# Nanobody designs against the phosphatase Wzb

The target is the low molecular weight protein-tyrosine-phosphatase Wzb from Exiguobacterium.

Target sequence: MSTRRVLFICTGNTCRSPMAMALLRSKVADQEFDVRSAGLRSMQGFDASENALQVLRERGIELEHYTQVFDDVLGRWSDIILTMTRQHKQEVGERYPELKERTFTLYEYVTGLERDINDPYGGSMNVYRQVRNELEPLVNRLVLKLTQNGNGRKTPDTRKLPKKQPKQTGE

Starting nanobody, numbered sequentially like the target: EVQLVESGGGLVQAGGSLRLSCVASGIDVQSHELAWYRQPPGNERDWVATILLDIPDYADSVKGRFTVSRDNAKNTLYLQMNSLEPEDTATYYCWDYTSDIWGQGTLVTVSS

Folding the sequences together gives this model.
């Protein structure tokens, strides 16, 4: 039972949370992580936004996704709940107080700062690219935090030398 | 292929200022966590500053004097160095956390 369960939450589960889910899935092993997403005010069974799918394809990621409604069953399934906004985090905790301790904004979890990832709905491809470009480095740091927590490794300290640094003395 | 090229180093008097640039190719800097490190003569590389999106972090020794920033349109990372001290003398490197690629470095010499 080493599989860790990650749930991304946004409002409709058509834009932000499917993109975050797809980005994380592309960077982690399926046998180590079960990554899902859901919406606080979604309807079941709809496709992700075409613009969200397109900006993922620009990264070589093909996502097959149908919207899910967030409920307490999905919440209890998860080991960690990562919301796109502070309002999402607050709403999860208000609906299901027992989930508060596992619920964070994505920003908070990886940076320690509370910030929102803005909704691209109704926007151009460029707006969706901006959201993807914002999500990518956050998800990259998330991978390190999850694999260190799940494998006993520490979160990387940016104040230290990288492990693949060319060695002058290590010859 | 990812490349990082630093520039802007040089000789400066104590109290002076320099701005370093790190031009990236093969990556979009807006999607990457980037850092500045420095290697003083005869010593190991020390972390200076990191930027994730628009969120900077700094080593205590440079807080208030150095500013890391980037220009996504120019695909460039910057380090603005003010109130330079002789102890800031080092080769400065940029580093991309995501690809684990280093630049070749730019030398900064601060004379007293």
């Amino acid at each position: 039972m080493s599989t860790r369960r990650v749930l991304f939450i946004c409002t409709g589960n058509t834009c932000r949370s499917p993109m975050a889910m797809a980005l994380l899935r592309s960077k982690v092993a399926d046998q180590e992580f079960d990554v899902r997403s859901a919406g606080l005010r979604s309807m079941q069974g709809f496709d992700a936004s075409e613009n969200a799918l397109q900006v993922l394809r620009e990264r070589g990621i093909e996502l097959e996704h149908y919207t899910q409604v967030f409920d307490d069953v999905l919440g209890r399934w998860s080991d960690i709940i990562l919301t796109m906004t502070r309002q999402h985090k607050q709403e999860v905790g208000e609906r299901y107080p027992e989930l508060k301790e596992r619920t964070f904004t994505l920003y908070e979890y990886v940076t320690g700062l509370e910030r929102d990832i803005n909704d691209p709905y109704g926007g151009s491809m460029n707006v969706y690219r901006q959201v993807r470009n914002e999500l990518e480095p956050l998800v990259n740091r998330l991978v390190l935090k999850l694999t260190q927590n799940g494998n006993g490794r520490k979160t990387p300290d940016t104040r230290k030398l990288p492990k693949k640094q060319p060695k002058q003395t290590g010859e | 292929e990812v490349q990082l090229v630093e520039s802007g180093g040089g000789l400066v008097q104590a109290g002076g200022s320099l701005r370093l640039s790190c031009v990236a190719s093969g990556i979009d800097v807006q999607s990457h966590e980037l850092a500045w490190y420095r290697q003083p003569p005869g010593n190991e590389r020390d972390w200076v500053a990191t930027i994730l999106l628009d969120i900077p972090d700094y080593a205590d020794s440079v807080k208030g004097r150095f500013t890391v920033s980037r220009d996504n349109a120019k695909n460039t990372l910057y380090l603005q160095m003010n109130s330079l001290e002789p102890e800031d003398t080092a080769t400065y490197y940029c580093w991309d956390y995501t690809s684990d690629i280093w630049g070749q470095g730019t030398l900064v010499t601060v004379s007293s």

All structures and effects on binding described here are computational predictions, not measurements.

## 1. L53I

L53I improves predicted binding over the starting nanobody. In CDR2, Leu53 rests against target residues Tyr107, Glu134, Pro137 and Leu138, and Ile53 meets the same four in a shifted pose. With the partners unchanged, the gain may come from shape: isoleucine branches closer to the backbone and could fit this largely hydrophobic, helical patch more snugly. This design becomes the reference.

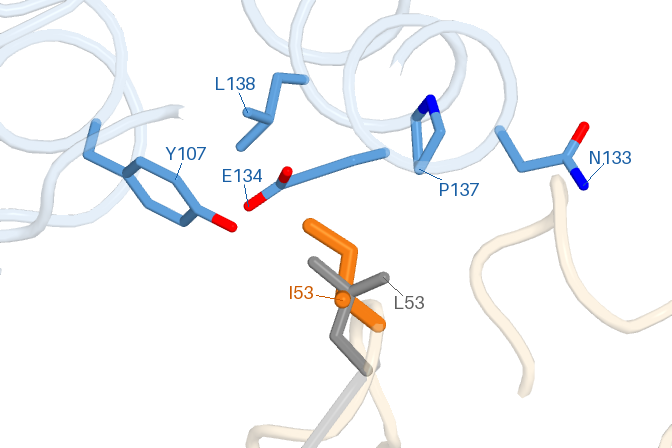
L53I beside target Tyr107, Glu134, Pro137 and Leu138, with the old side chain gray, the new one orange and target residues blue. Here and below, any dashes link polar atoms that lie close in one sampled model; the description keeps to bonds found in a majority of the models.

## 2. D28L/D54Q

With D28L/D54Q, computed binding drops sharply. In the reference, Asp28 in CDR1 forms a salt bridge with the target's Arg59, and Asp54 in CDR2 forms another with Arg115. Both replacements are uncharged, and leucine cannot even hydrogen bond through its side chain. The design has no reliable docked position, plausibly because both ion pairs go at once, though the two effects cannot be separated. Both aspartates stay.

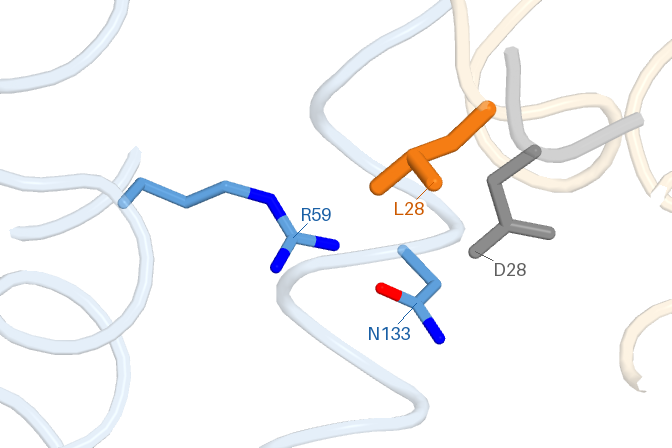
D28L with target Arg59 and Asn133.

## 3. S31T/L52G

S31T/L52G comes out far behind in the prediction. Ser31 in CDR1 hydrogen bonds to target Arg59 and Glu136 and lies against Asn133, while Leu52 in CDR2 covers Pro137 and Arg141. Threonine keeps the hydroxyl but adds a methyl that may crowd its polar neighbors; glycine removes a hydrophobic side chain and loosens the backbone. Either could explain why the binder can no longer be placed with confidence. Neither is kept.

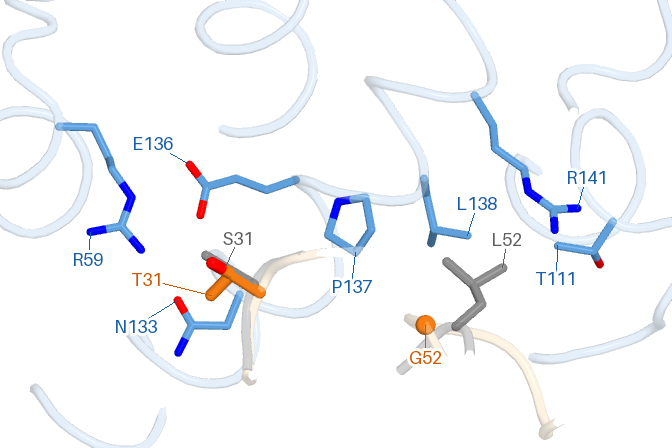
S31T/L52G laid onto the earlier pose, near target Arg59, Asn133, Glu136, Pro137 and Arg141.

## 4. T98S

T98S makes the modelled interaction stronger. Thr98 in CDR3 hydrogen bonds to the target's Asn140, whereas Ser98 simply rests against it. Next door, the binder's Tyr97 gains contact with target Arg141. That hydrogen bond therefore looks dispensable, and dropping the methyl may let CDR3 settle better against the helix. This design, carrying Ile53 and Ser98, is the new reference.

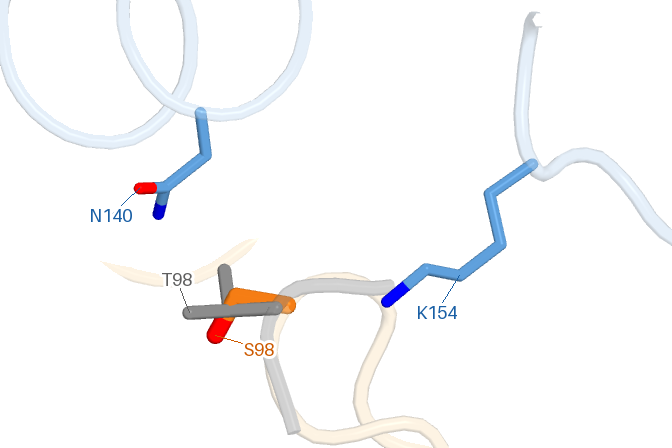
T98S with target Asn140 and Lys154.

## 5. S98N/D100N

Predicted binding is greatly reduced by S98N/D100N. Asn98 still touches target Asn140, but Asn100, also in CDR3, gives up the contact that Asp100 makes with Lys154. As the binder moves, its Ser31 loses the hydrogen bond to Arg59 and the contact with Asn133, and its Tyr97 leaves Arg141. Removing a negative charge beside a lysine may contribute, but so may the new amide at 98. The reference stands.

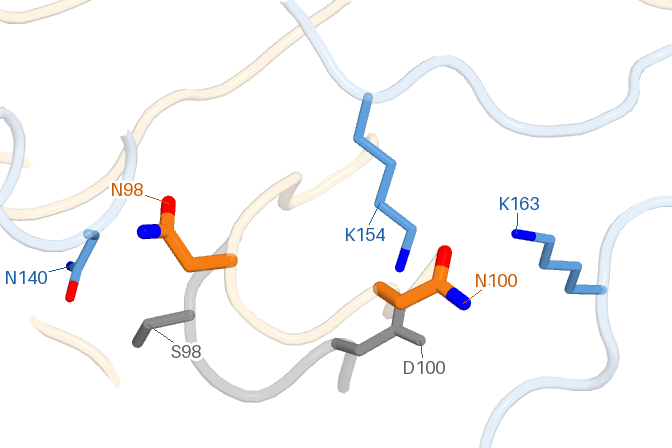
S98N/D100N with target Asn140, Lys154 and Lys163.

## 6. I55M/S98W

For I55M/S98W, computed binding goes up. In CDR2, Met55 lies against the same target loop residues as Ile55, Leu113 and Arg115. The bigger change is in CDR3: where Ser98 reaches only Asn140, Trp98 spreads across Lys27, Asn140, Val143, Leu144 and Arg153, and adds a backbone hydrogen bond with Arg153. A broad indole suits these aliphatic side chains and the carbon stems of lysine and arginine.

The pose adjusts, and binder residues Tyr37, Arg45 and Trp95 lose contact with target Pro156, Leu161 and Lys154, respectively. The contacts point to tryptophan as the source of the gain, but methionine's share is not isolated. Both join Ile53 in the new reference.

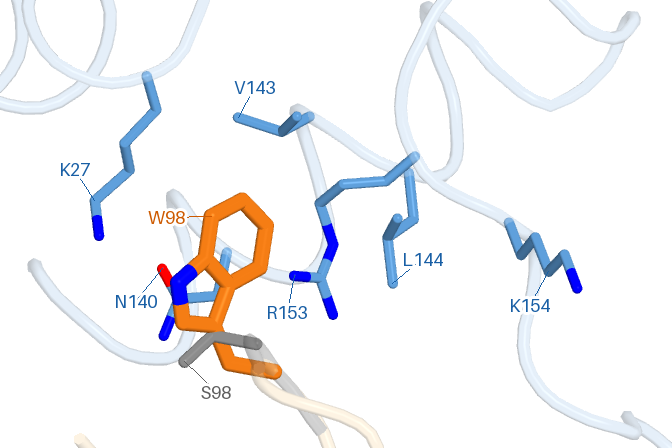
S98W among target Lys27, Asn140, Val143, Leu144 and Arg153.

## 7. W95G/S99G

W95G/S99G leaves the modelled interaction much weaker. Both positions are in CDR3. Trp95 leans on target Pro156, and Gly95 has no lasting contact; position 99 merely trades a glancing touch of Arg153 for one of Pro162. In the altered pose the binder's Leu52 reaches Arg141 and its Met55 reaches Tyr107, but Trp98 loses Lys27. Removing a large ring and introducing two flexible glycines may leave the loop poorly supported. The pair is discarded.

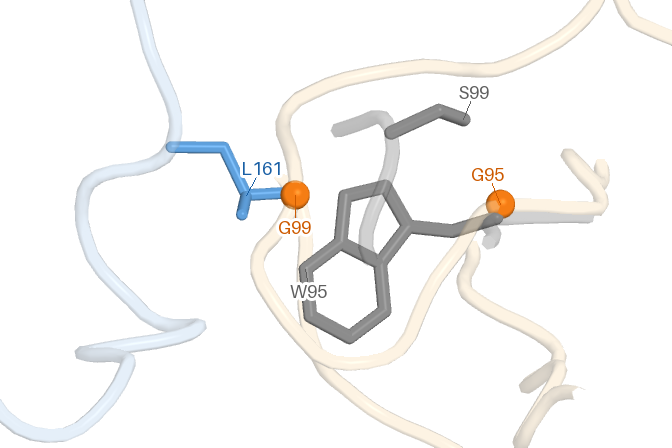
W95G/S99G near target Leu161, with the old binder laid onto the new pose.

## 8. D54T/S99D

D54T/S99D falls far behind the reference in the prediction, and no dependable pose emerges. Threonine cannot replace the salt bridge between Asp54 and target Arg115, and it branches close to the CDR2 backbone. Asp99 introduces a charge where Ser99 only grazes Arg153, and the nearby arginine evidently does not rescue the design. Which mutation does the damage is unresolved, and neither is carried forward.

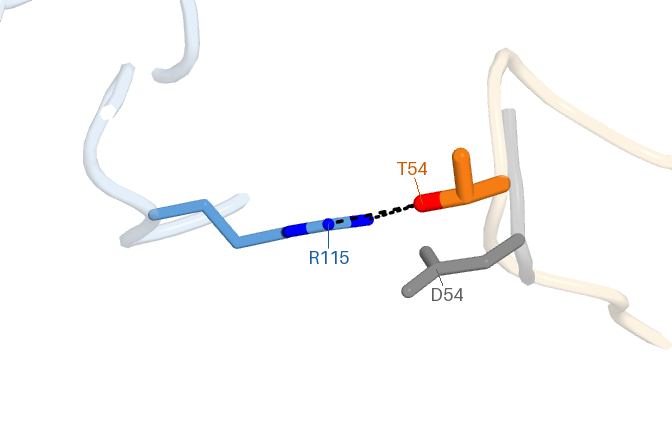
D54T with target Arg115.

## 9. W98Y

W98Y leaves predicted binding essentially unchanged. In a shifted pose, Tyr98 still covers target Asn140, Val143 and Leu144 and keeps the backbone hydrogen bond with Arg153, but it no longer lies against Lys27 or Arg153. An aromatic ring over the three helix residues thus appears sufficient, with tryptophan's extra reach adding little. The reference keeps Trp98.

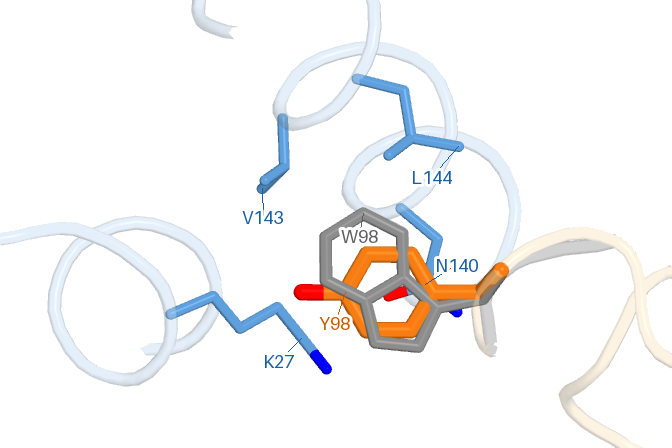
W98Y with target Lys27, Asn140, Val143 and Leu144, the old binder laid onto the new pose.

## 10. D57Q

Computed binding holds about level with D57Q. The pose moves, but neither Asp57 nor Gln57 makes a persistent contact with the target. This CDR2 position seems to lie outside the working interface, where exchanging a charge for a neutral amide matters little. Asp57 stays.

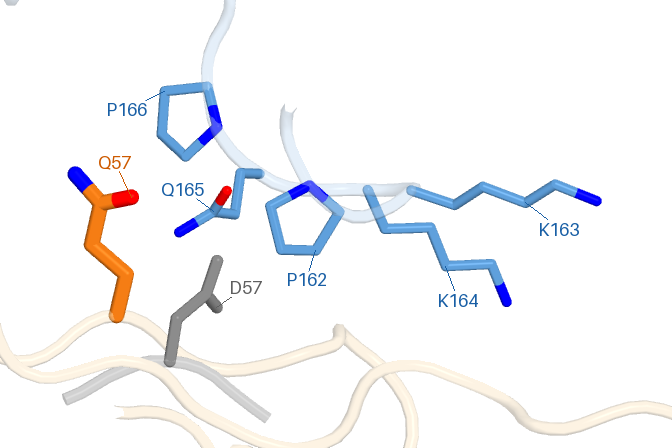
D57Q near target residues Pro162 to Pro166.

## 11. I53N/D54E

I53N/D54E comes out roughly even with the reference in the prediction. Asn53 stays against target Glu134 and hydrogen bonds to its backbone and to Tyr107, giving up isoleucine's hydrophobic contacts with Tyr107, Pro137 and Leu138. Glu54, despite keeping its charge, loses the Arg115 salt bridge and finds no stable partner.

The binder also repositions: Leu52 gains target Arg141, Met55 gains Tyr107, and Ser31 loses its hydrogen bond to Glu136. Gains and losses may cancel, so neither mutation is shown to be neutral alone. The reference is retained.

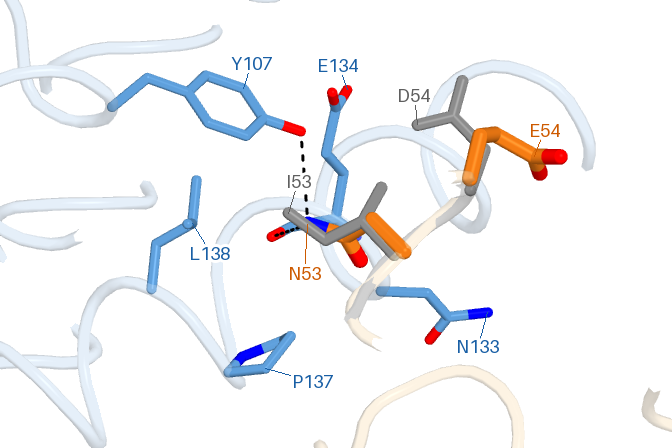
I53N/D54E with target Tyr107, Glu134, Pro137 and Leu138, the old binder laid onto the new pose.

## 12. D54N

With D54N alone, the modelled interaction is about as strong as before. The pose shifts, and Asn54, nearly the same shape as aspartate, replaces the salt bridge to target Arg115 with a hydrogen bond. The charge is therefore not essential in the prediction. This suggests that the large losses in designs 2 and 8 involve the accompanying mutations or the shapes of glutamine and threonine. Asp54 remains in the reference.

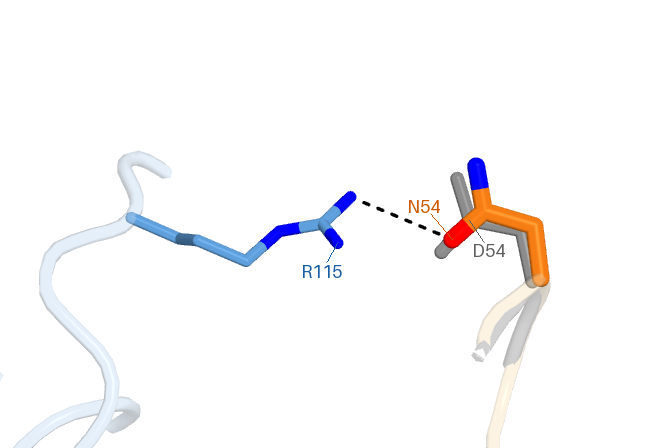
D54N with target Arg115, the old binder laid onto the new pose.

## 13. P56F/S99T

P56F/S99T makes no appreciable difference to predicted binding. Pro56 in CDR2 has no regular partner, while Phe56 meets target Gln165; Thr99 loses serine's faint contact with Arg153. In the changed pose, the binder's Asp54 gains a salt bridge with Lys164 and its Asp57 touches Leu161. All the new partners lie in the target's C-terminal tail, which may be too mobile to offer much grip. Neither mutation is adopted.

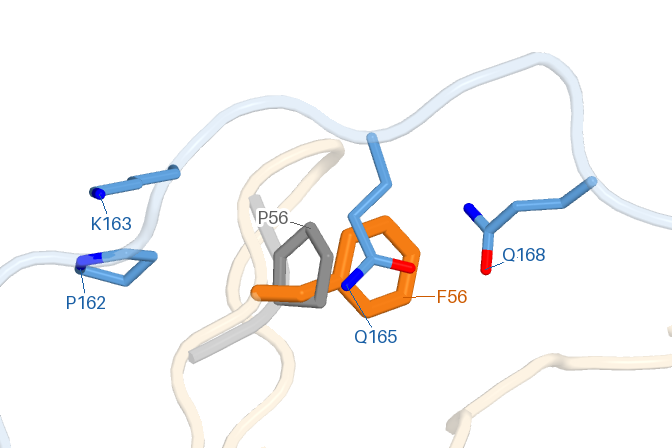
P56F with target Pro162, Lys163, Gln165 and Gln168, the old binder laid onto the new pose.

## 14. H32Y

Computed binding goes down with H32Y. His32 in CDR1 only brushes target Pro137 and Asn140. Tyr32 extends to Lys27 and Glu136 as well, but all four contacts are marginal. The larger ring may nudge the binder out of position without earning any real packing, although the contacts give no firm explanation. His32 is retained.

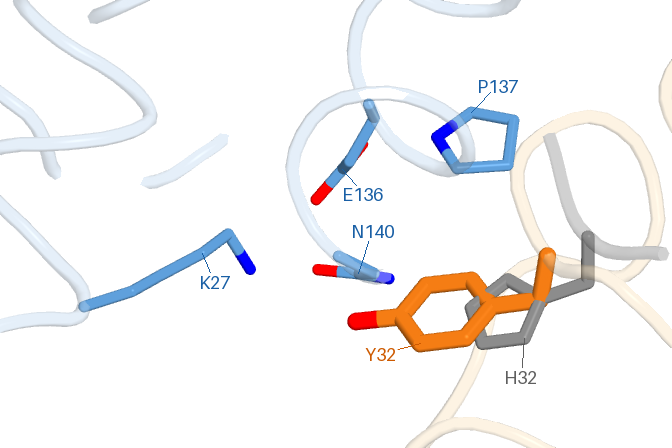
H32Y with target Lys27, Glu136, Pro137 and Asn140.

## 15. E33D/Y97A

E33D/Y97A weakens the modelled interaction severely, and the pose changes. In CDR1, Asp33 preserves the salt bridge that Glu33 makes with target Arg141. In CDR3, Tyr97 nestles among Arg141, Leu144, Pro156 and Leu161, whereas Ala97 scarcely reaches Leu144. Losing the ring that spans helix and tail is the likelier cause, though the shorter acid could also pull the binder out of place. Both mutations are dropped.

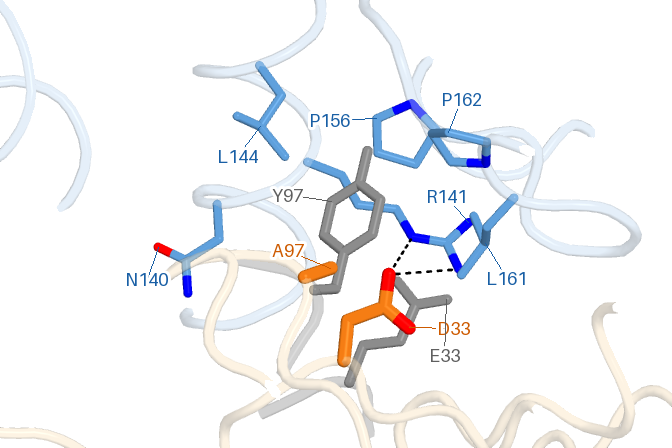
E33D/Y97A with target Arg141, Leu144, Pro156 and Leu161.

## 16. L52W

Predicted binding is sharply reduced with L52W. Leu52 sits against target Pro137, and with tryptophan there the complex has no trustworthy arrangement. The indole is probably too bulky for a spot so close to the helix. Glycine here also accompanies a large loss in design 3, albeit alongside S31T, which is consistent with a preference for a medium-sized hydrophobic residue. Leu52 stays.

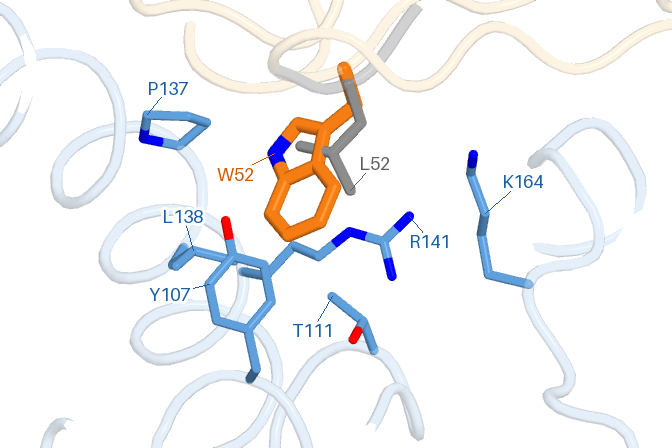
L52W laid onto the earlier pose, near target Tyr107, Thr111, Pro137, Leu138 and Arg141.

## 17. D57N

D57N leaves computed binding about where it was. Asp57 has no steady partner, while Asn57, in a shifted pose, touches target Gln168 and hydrogen bonds to its backbone. As in design 13, a new contact near the end of the target chain brings no evident benefit. The reference is unchanged.

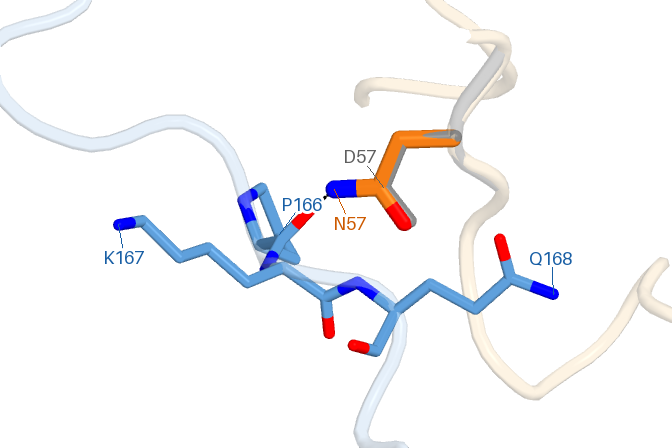
D57N with target Pro166, Lys167 and Gln168, the old binder laid onto the new pose.

## The best design

The best design is design 6, which differs from the start by L53I/I55M/T98W. Its interface is modelled with confidence, and it comes out far ahead of the starting nanobody in the prediction.

Final sequence: EVQLVESGGGLVQAGGSLRLSCVASGIDVQSHELAWYRQPPGNERDWVATILIDMPDYADSVKGRFTVSRDNAKNTLYLQMNSLEPEDTATYYCWDYWSDIWGQGTLVTVSS

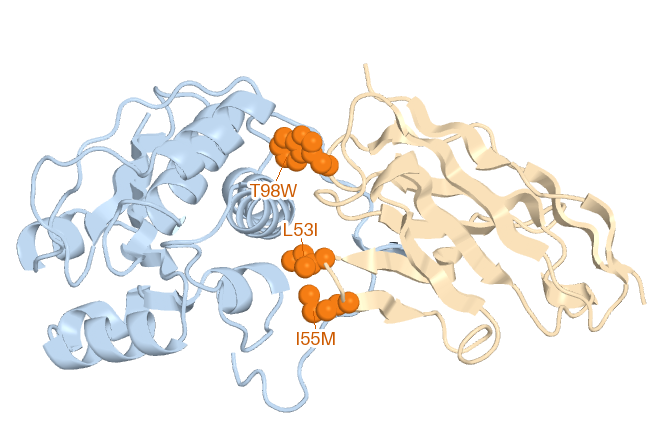
The final complex, with the target pale blue, the binder pale orange and the side chains that differ from the start as orange spheres.

## What this target wants from a binder

The predictions favor hydrophobic coverage of the target's helical surface from Asn133 to Leu144. In CDR3, that means an aromatic residue at 98, tryptophan or tyrosine, over target Asn140, Val143 and Leu144. They also favor keeping Tyr97 against Arg141, Leu144, Pro156 and Leu161, and Trp95 against Pro156, although each is removed only in a double mutant.

In CDR2, the preferred side chains are medium-sized: Leu52 on target Pro137, isoleucine over leucine at 53 beside Tyr107 and Leu138, and Met55, not tested alone, along Leu113 and Arg115. Asparagine at 53 is tolerated together with Glu54.

Polar binder residues complete the modelled interface. Asp28 pairs with target Arg59, Ser31 hydrogen bonds to Arg59 and Glu136, Gln30 rests on Asn133, and Glu33 pairs with Arg141. Position 54 can meet Arg115 with either aspartate or asparagine.

The predictions argue against larger rings at binder positions 32 and 52, and against stripping the side chains at 52, 95 or 97 down to glycine or alanine. The paired mutations D28L/D54Q, D54T/S99D and S98N/D100N are also disfavored, while reaching for the target's far C-terminal tail from positions 56 and 57 brings no predicted gain.